Mutations in a minibinder against a TipAS antibiotic-recognition domain

The starting design is a 63-residue minibinder that lays its three helices against a largely helical site on the target, a TipAS antibiotic-recognition domain-containing protein from Clostridia. All structures and effects described are computed, and none is confirmed by experiment.

Target: MLGSSTKNSVITRSAASFLLNRRPKNGCISRSWVNKMKNYETEARSRWGNTDAYREHEQKTKNYTKEKWAEANDGMMAIFAEFAVCKNSGASTNSAEAQALVAKLQAHITANYYTCTDEILAGLGQMYVADERFKKNIDKYGEGTAEFAADAIAAYTK

Starting design: MMTKEEFLEEMEKAVREHPELAELALKLLEWIEEDEEAGEVNYDNYYFQLIQQVEISEALRRQ

Backbone model:
């Protein structure tokens, strides 16, 4: 069996793959991780640096402080809390109250992130229930809140 | 509660799929390190900020 040396190489590769899958603790991972992100940043600038979408993302990120990001996030979560109250009151997703909350969400995103067209808003609504971690975070205000908001958005954007 | 390891994994996945978010990812890491030095860190809050930007980025690509 002349594959013994190859098996040793495979075992070495498996150990390396195992370490990558378990992500080593702290320091060394942080440095390697930062270099990886810088490589992605360079790739993004190279590929999309002259597009309007990339310029808007870059300008937004450049101007945001830690506090501004937190404030924008808190404001958005407060709107989802209002959706939960609206749902618990028994209002339908196409009610005036629910539709006003959708308009409030659209205005919040426009003021803090990007001009949120009805098309963008419709896509975000679909994503709120498709992304499990985001949905779970919204549903902290009450089970079904993300689905209620998504349905209200779908009604609004038709 | 999200661990640091889970958060870094999600951030790498997000930036691999959306390289335009790499600058945000570097800022989030700086803020996380500040919070760790202060003895107070909440990775769930950073995850929510990250995923929100992923969703906006995906929506913009559909236009």
């Amino acid at each position: 069996m002349l594959g013994s040396s190859t098996k040793n190489s495979v075992i070495t590769r498996s150990a390396a793959s195992f370490l990558l899958n378990r992500r080593p603790k702290n320091g060394c991972i942080s440095r390697s991780w930062v270099n990886k992100m810088k490589n992605y940043e360079t790739e993004a600038r190279s590929r999309w640096g002259n597009t309007d979408a990339y310029r808007e993302h870059e300008q937004k990120t450049k101007n945001y402080t830690k506090e501004k990001w937190a404030e924008a996030n808190d404001g958005m979560m407060a709107i989802f809390a209002e959706f939960a109250v609206c749902k618990n009151s028994g209002a339908s997703t196409n009610s005036a109250e629910a539709q006003a909350l959708v308009a409030k969400l659209q205005a919040h995103i426009t003021a803090n992130y990007y001009t949120c067209t009805d098309e963008i808003l419709a896509g975000l609504g679909q994503m709120y229930v498709a992304d499990e971690r985001f949905k779970k975070n919204i549903d902290k205000y009450g089970e079904g809140t993300a689905e209620f908001a998504a349905d209200a958005i779908a009604a609004y954007t038709k | 509660m999200m661990t640091k390891e889970e958060f870094l994994e999600e951030m790498e996945k997000a930036v691999r799929e959306h390289p335009e978010l790499a600058e945000l990812a570097l800022k989030l890491l700086e803020w996380i390190e500040e919070d760790e030095e202060a003895g107070e860190v909440n990775y769930d809050n950073y995850y929510f900020q990250l995923i929100q930007q992923v969703e906006i980025s995906e929506a913009l690509r559909r236009q």

Binder helix 1 rests on target Trp33, Met37 and Tyr40, while helix 2 extends from target Trp48 to Lys66 and Trp69. Helix 3 follows a mostly nonpolar surface including target Met76, Tyr114, Leu124 and Phe134. Below, residues belong to the binder unless marked as the target's. Each design is built from and compared with the reference, the best design so far, and its mutations carry forward only if it becomes the new reference.

Design 1 combines Y47K and L60N in helix 3, where Tyr47 lies against target Arg133 and Leu60 against target Tyr114 and Ile120. The pair likely leaves complex formation unaffected. Lys47 forms a salt bridge with target Asp131 but sits near the positive Arg133, and Asn60 loses the leucine's packing, so gains and losses may cancel.

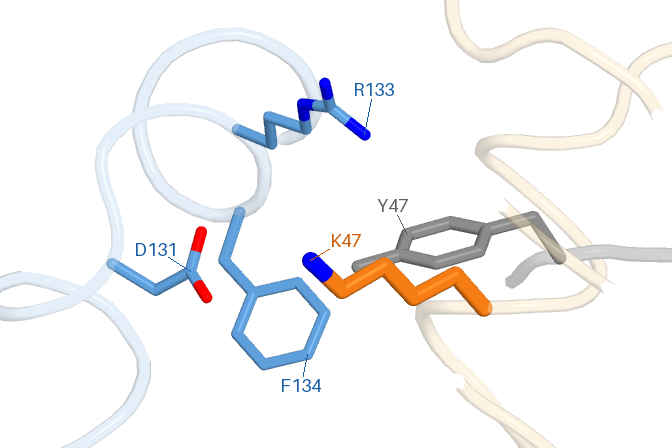
Y47K beside target Asp131, Arg133 and Phe134, with the old side chain gray, the new one orange and target residues blue. These views use one predicted model apiece and draw its polar contacts as dashes; the text follows the consensus of the predictions, so the two can differ.

Design 2 pairs L8F, at a helix 1 contact with target Trp33, with E58Q, at a helix 3 position lacking a stable partner. This binder is predicted to stick as well as the reference. Phe8 still meets target Trp33 but loses a backbone hydrogen bond, perhaps offset by Gln58 reaching target Met127.

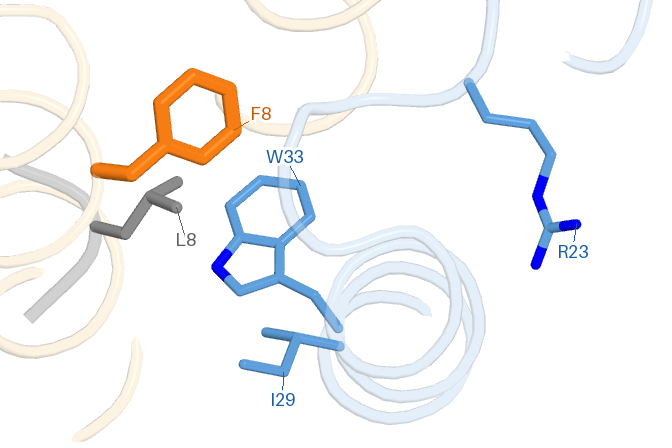
L8F with target Arg23, Ile29 and Trp33.

Design 3 introduces S57I at a helix 3 serine without lasting target contact. Predicted binding holds steady. Ile57 also finds no partner, so its added nonpolar surface probably goes unused.

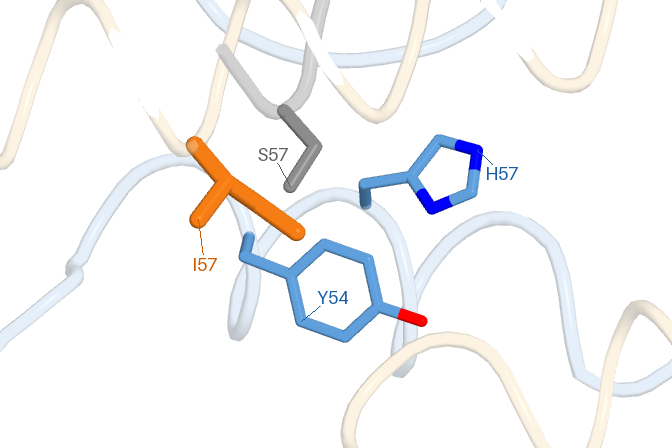
S57I with target Tyr54 and His57.

In design 4, Q63K replaces the terminal glutamine, which hydrogen-bonds to target Thr117. The mutation likely has little effect on complex formation. Lys63 loses that bond, suggesting that it contributes little at the chain end.

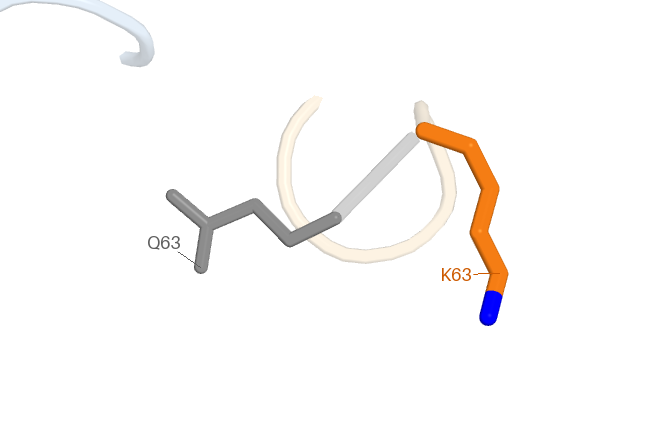
Q63K, with the old binder overlaid on the new pose and no target residue near enough to draw.

Design 5 carries L8V, E58L and Q63E, altering the contacts with target Trp33 and Thr117 and the unengaged Glu58. It is expected to stick as well as the reference. Leu58 settles against target Met127 and Phe134, possibly compensating for Val8 and Glu63, which only graze the target.

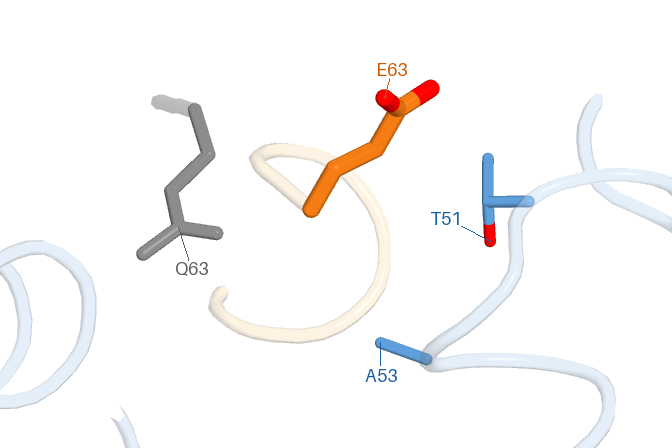
Q63E with target Thr51 and Ala53, the old binder overlaid on the new pose.

Design 6 makes R62K in helix 3, where Arg62 brushes target Glu119 and Gly123. Modelled binding is essentially unchanged. Lys62 keeps the charge and has no stable contact, so there was apparently little to lose.

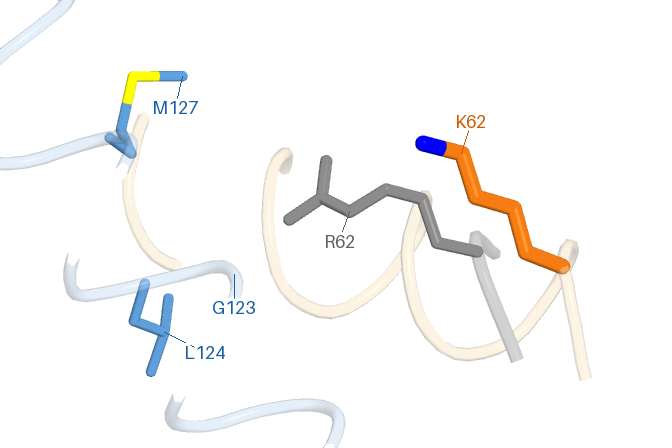
R62K with target Gly123, Leu124 and Met127.

In design 7, E9D shortens a helix 1 glutamate that has no regular target partner. This likely leaves complex formation unaffected. Asp9 is equally unengaged, which may explain the tolerance, although Phe48 loses contact with target Phe134.

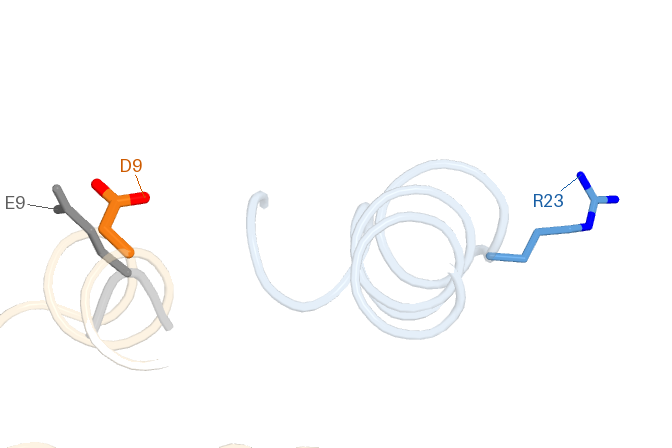
E9D with target Arg23.

Design 8 combines E5S, L26F and L29P. Glu5 is free of the target, while in helix 2 Leu26 touches target Val34 and Met37, and Leu29 target Trp33. The binder is predicted to hold on as well as the reference. Phe26 meets target Met37 and Lys38, and Pro29 target Ile29. Proline usually strains a helix, but new hydrogen bonds from Lys4 and Lys27 to the target backbone may compensate.

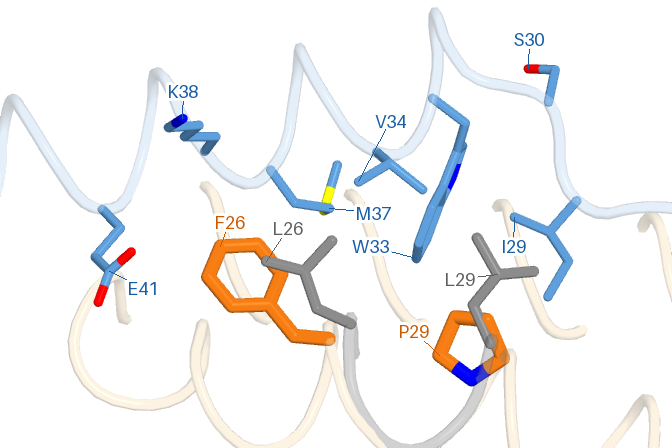
L26F and L29P with target residues including Ile29, Trp33, Met37 and Lys38.

Design 9 carries E33Q, D35S and E55R. Glu33 grazes target Ser30, Asp35 forms a salt bridge with target Lys66, and Glu55 lies on target Leu124 and Met127. Computed binding holds steady. Gln33 remains peripheral, Arg55 retains target Met127, and Ser35 gives up the bridge, which may be dispensable because Glu34 pairs with the same lysine.

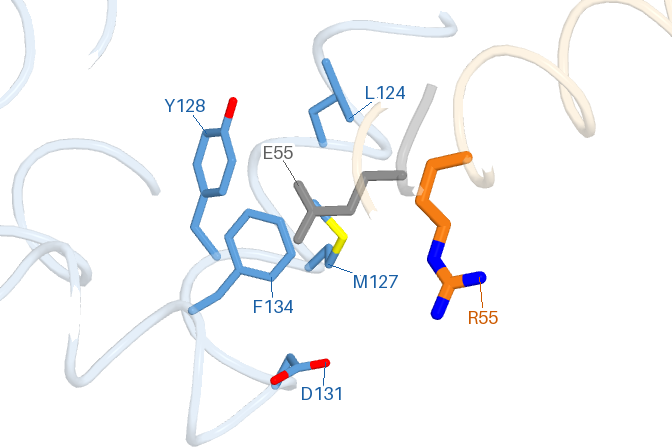
E55R with target Leu124, Met127, Tyr128, Asp131 and Phe134.

In design 10, Q52N shortens a helix 3 side chain resting on target Met76. The mutation likely favors complex formation, and this design becomes the reference. Asn52 keeps its contact while the binder shifts, bringing Ile51, Glu58 and Ala59 against target Arg133, Met127 and Leu124, respectively. Some other contacts lapse, but the shorter amide may let helix 3 seat better.

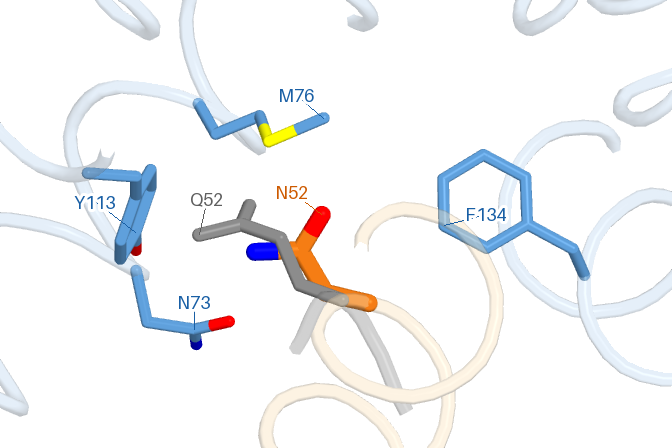
Q52N with target Asn73, Met76, Tyr113 and Phe134.

Design 11 combines K27E, Y46R and Y47L, at residues with only glancing contacts, including target Thr61, Lys66 and Arg133, respectively. This binder is predicted to stick worse than the reference. Glu27 and Leu47 have no steady partners, and Arg46 lies near target Lys66, where repulsion may contribute to the loss.

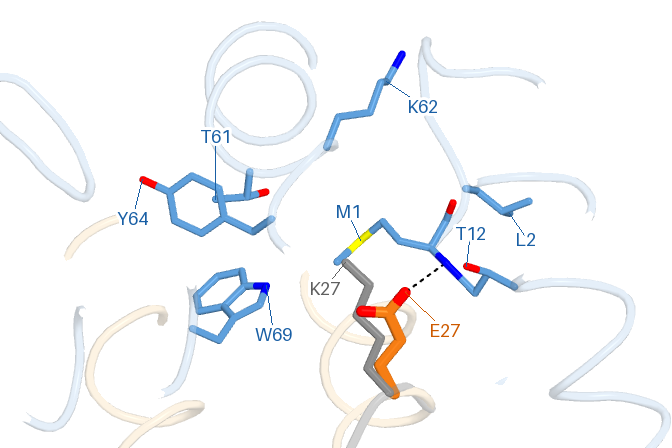
K27E with target residues including Thr61, Lys62, Tyr64 and Trp69.

Design 12 makes D35Y at the helix 2 salt bridge with target Lys66. Predicted binding weakens. Tyr35 leans on the lysine, the binder moves, and contacts such as Met11 with target Trp33 disappear. Since serine was tolerated here in design 9, the ring's bulk is a likelier cause than lost charge alone.

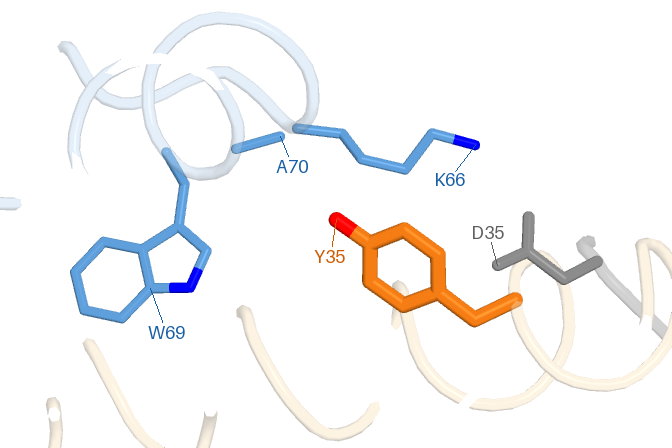
D35Y with target Lys66, Trp69 and Ala70.

Design 13 pairs E55S and I56L in helix 3. Glu55 touches target Met127, Phe134 and the similarly charged Asp131, while Ile56 touches target Tyr113 and Tyr114. The pair likely favors complex formation strongly, and joins Q52N in the new reference. Leu56 nestles among target Ile109, Tyr113, Tyr114 and Leu124, with a backbone hydrogen bond to Tyr114. Ser55 retains target Phe134, and Asn52 gains a hydrogen bond to target Asn137. Better nonpolar fit and relief of repulsion may both contribute.

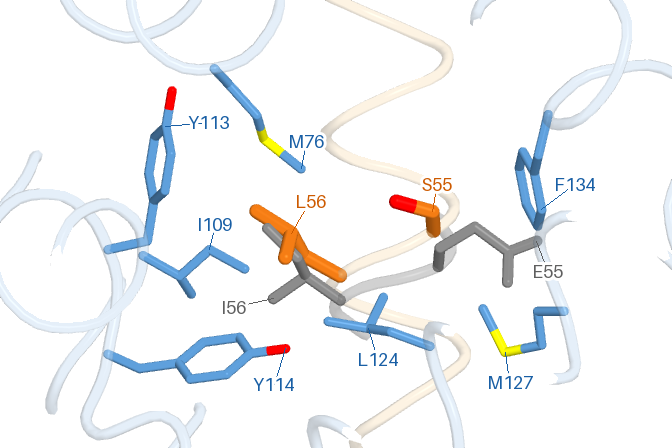
I56L and E55S with target residues including Ile109, Tyr113, Tyr114, Leu124 and Phe134.

Design 14 carries E12N, E36L and Y43E. Of the original residues, only Glu12 engages the target, through a salt bridge with its Lys36. The binder is expected to stick far worse than the reference. Asn12 instead hydrogen-bonds to target Trp33, while Leu36 and Glu43 stay unengaged. These contacts do not readily explain so large a loss.

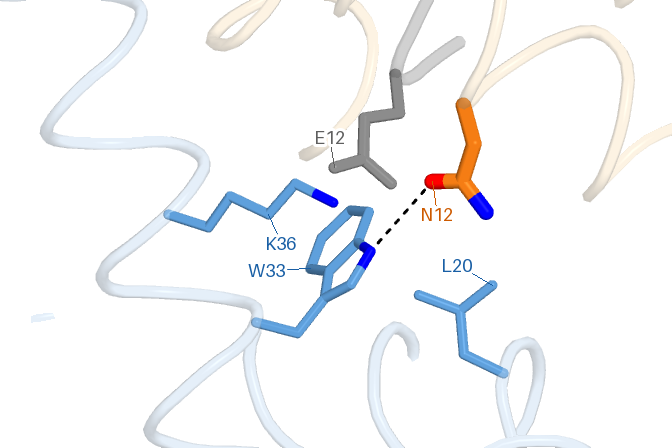
E12N with target Leu20, Trp33 and Lys36.

In design 15, L56K replaces the leucine held by target Ile109, Tyr113, Tyr114 and Leu124. Modelled binding weakens sharply. The binder shifts, and Lys56 lies against only target Tyr114 and Ile120, probably because a charge is costly to bury in this hydrophobic pocket.

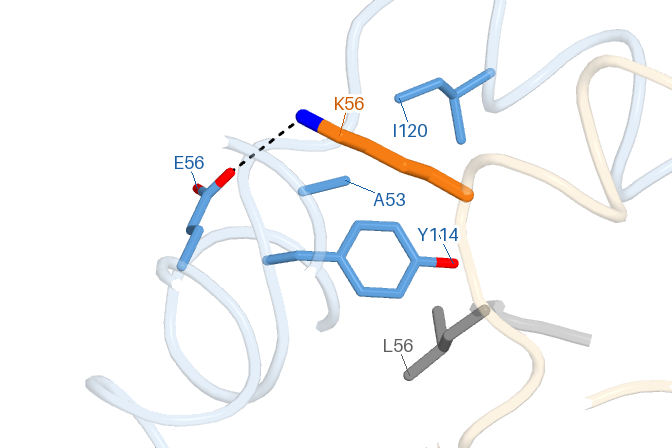
L56K with target Ala53, Glu56, Tyr114 and Ile120, the old binder overlaid on the new pose.

Design 16 combines L56I, in the same pocket, with K4S and V41T at positions off the interface. The set likely disfavors complex formation strongly. Ile56 keeps both tyrosines and meets target Met76 but loses target Ile109 and Leu124, while Asn52 loses its bond to target Asn137. Branching nearer the backbone may suit the pocket less well, though the mutation is not tested alone.

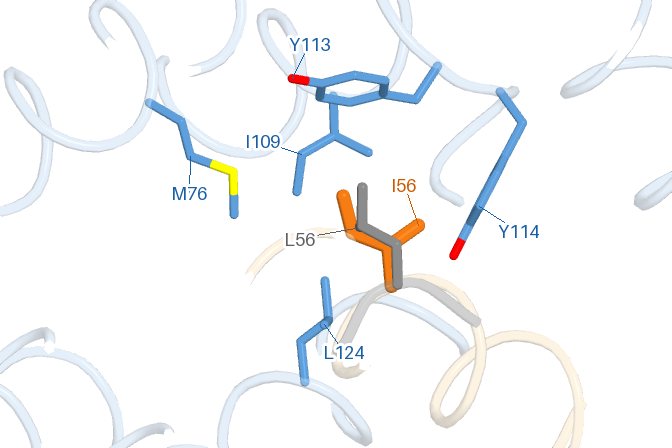
L56I with target Met76, Ile109, Tyr113, Tyr114 and Leu124.

Design 17 carries E23K, L24T and L60R. Glu23 sits near target Glu41 and Glu58, Leu24 on target Trp69, and Leu60 on target Ala53, Tyr114 and Ile120. The binder is predicted to hold on far worse than the reference. Lys23 bridges to both glutamates but approaches target Arg45, Thr24 keeps its partner, and Arg60 loses target Ile120. Replacing two leucines with polar residues may outweigh the new salt bridges.

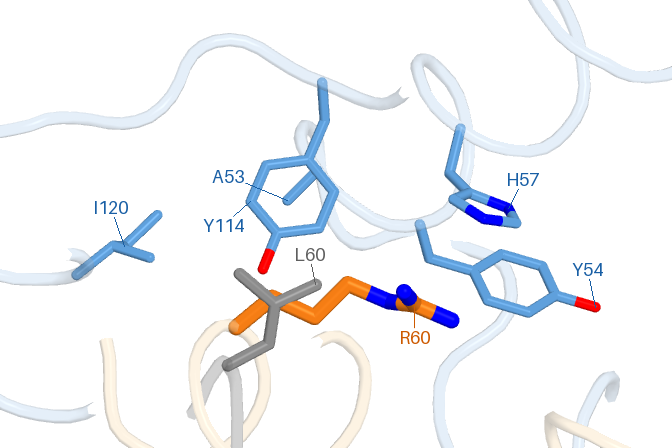
L60R with target Ala53, Tyr54, His57, Tyr114 and Ile120.

Design 18 pairs E5Q, away from the target, with E58F, at a contact with target Met127. Computed binding weakens greatly. Gln5 stays free, while Phe58 moves onto target Gly123 and Leu124 and the binder shifts, losing helix 2 contacts with target Met37 and Tyr54. Glutamine and leucine were tolerated at position 58 in the starting design, so the ring may be too bulky.

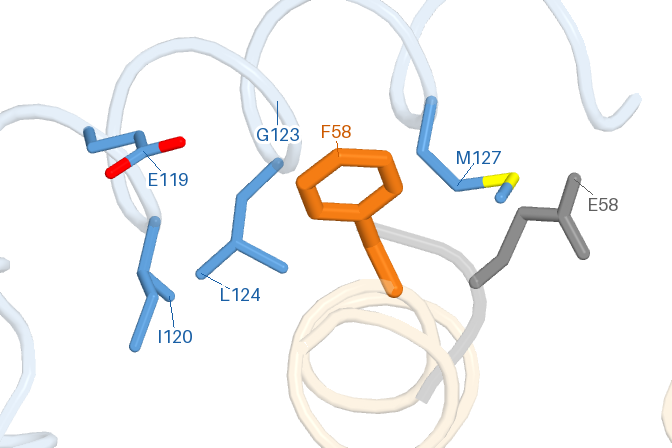
E58F with target Glu119, Ile120, Gly123, Leu124 and Met127.

Design 19 combines E12F, F48S and L60M. Glu12 pairs with target Lys36, Phe48 touches target Lys140, and Leu60 lies on target Ala53, Tyr114 and Ile120. The set likely favors complex formation and is kept. Phe12 rests on target Trp33, Ser48 hydrogen-bonds to target Asn73 and touches target Met77, and Met60 exchanges target Ile120 for Tyr54. Aromatic packing and the new hydrogen bond may each help, but their shares cannot be separated.

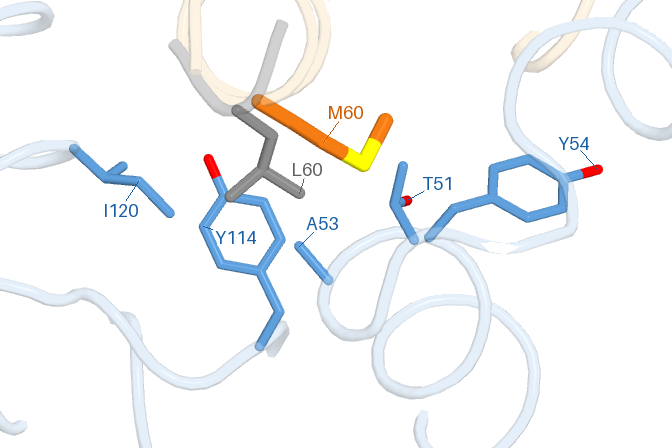
L60M with target Thr51, Ala53, Tyr54, Tyr114 and Ile120.

Design 19 is the best overall, carrying E12F, F48S, Q52N, E55S, I56L and L60M. Its interface is modelled with confidence, and it is predicted to bind far better than the starting design.

Final design: MMTKEEFLEEMFKAVREHPELAELALKLLEWIEEDEEAGEVNYDNYYSQLINQVSLSEAMRRQ

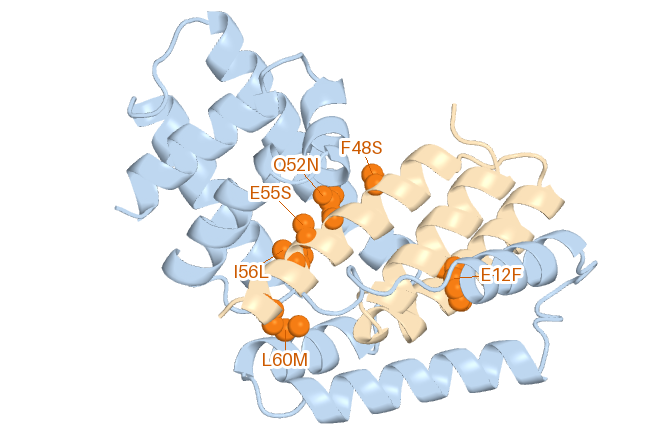
The final complex, with the target pale blue, the binder pale orange and side chains that differ from the start as orange spheres.

The predictions favor an interface centred on helix 3, with leucine at position 56 filling the pocket of target Ile109, Tyr113, Tyr114 and Leu124. Nearby they favor short polar side chains: Asn52, which bonds to target Asn73 and Asn137, and, on evidence from combined mutations, Ser48 and Ser55. Nonpolar residues cover the target's aromatic rings, with Phe12 on target Trp33, Leu24 and Trp31 on target Trp69, and Met60 on target Tyr54 and Tyr114. The acidic Glu34 and Asp35 pair with target Lys66.

The predictions disfavor lysine at binder position 56 and tyrosine at 35. Less certainly, because other mutations accompany them, they also argue against isoleucine at 56, phenylalanine at 58, and arginine at 46 or 60.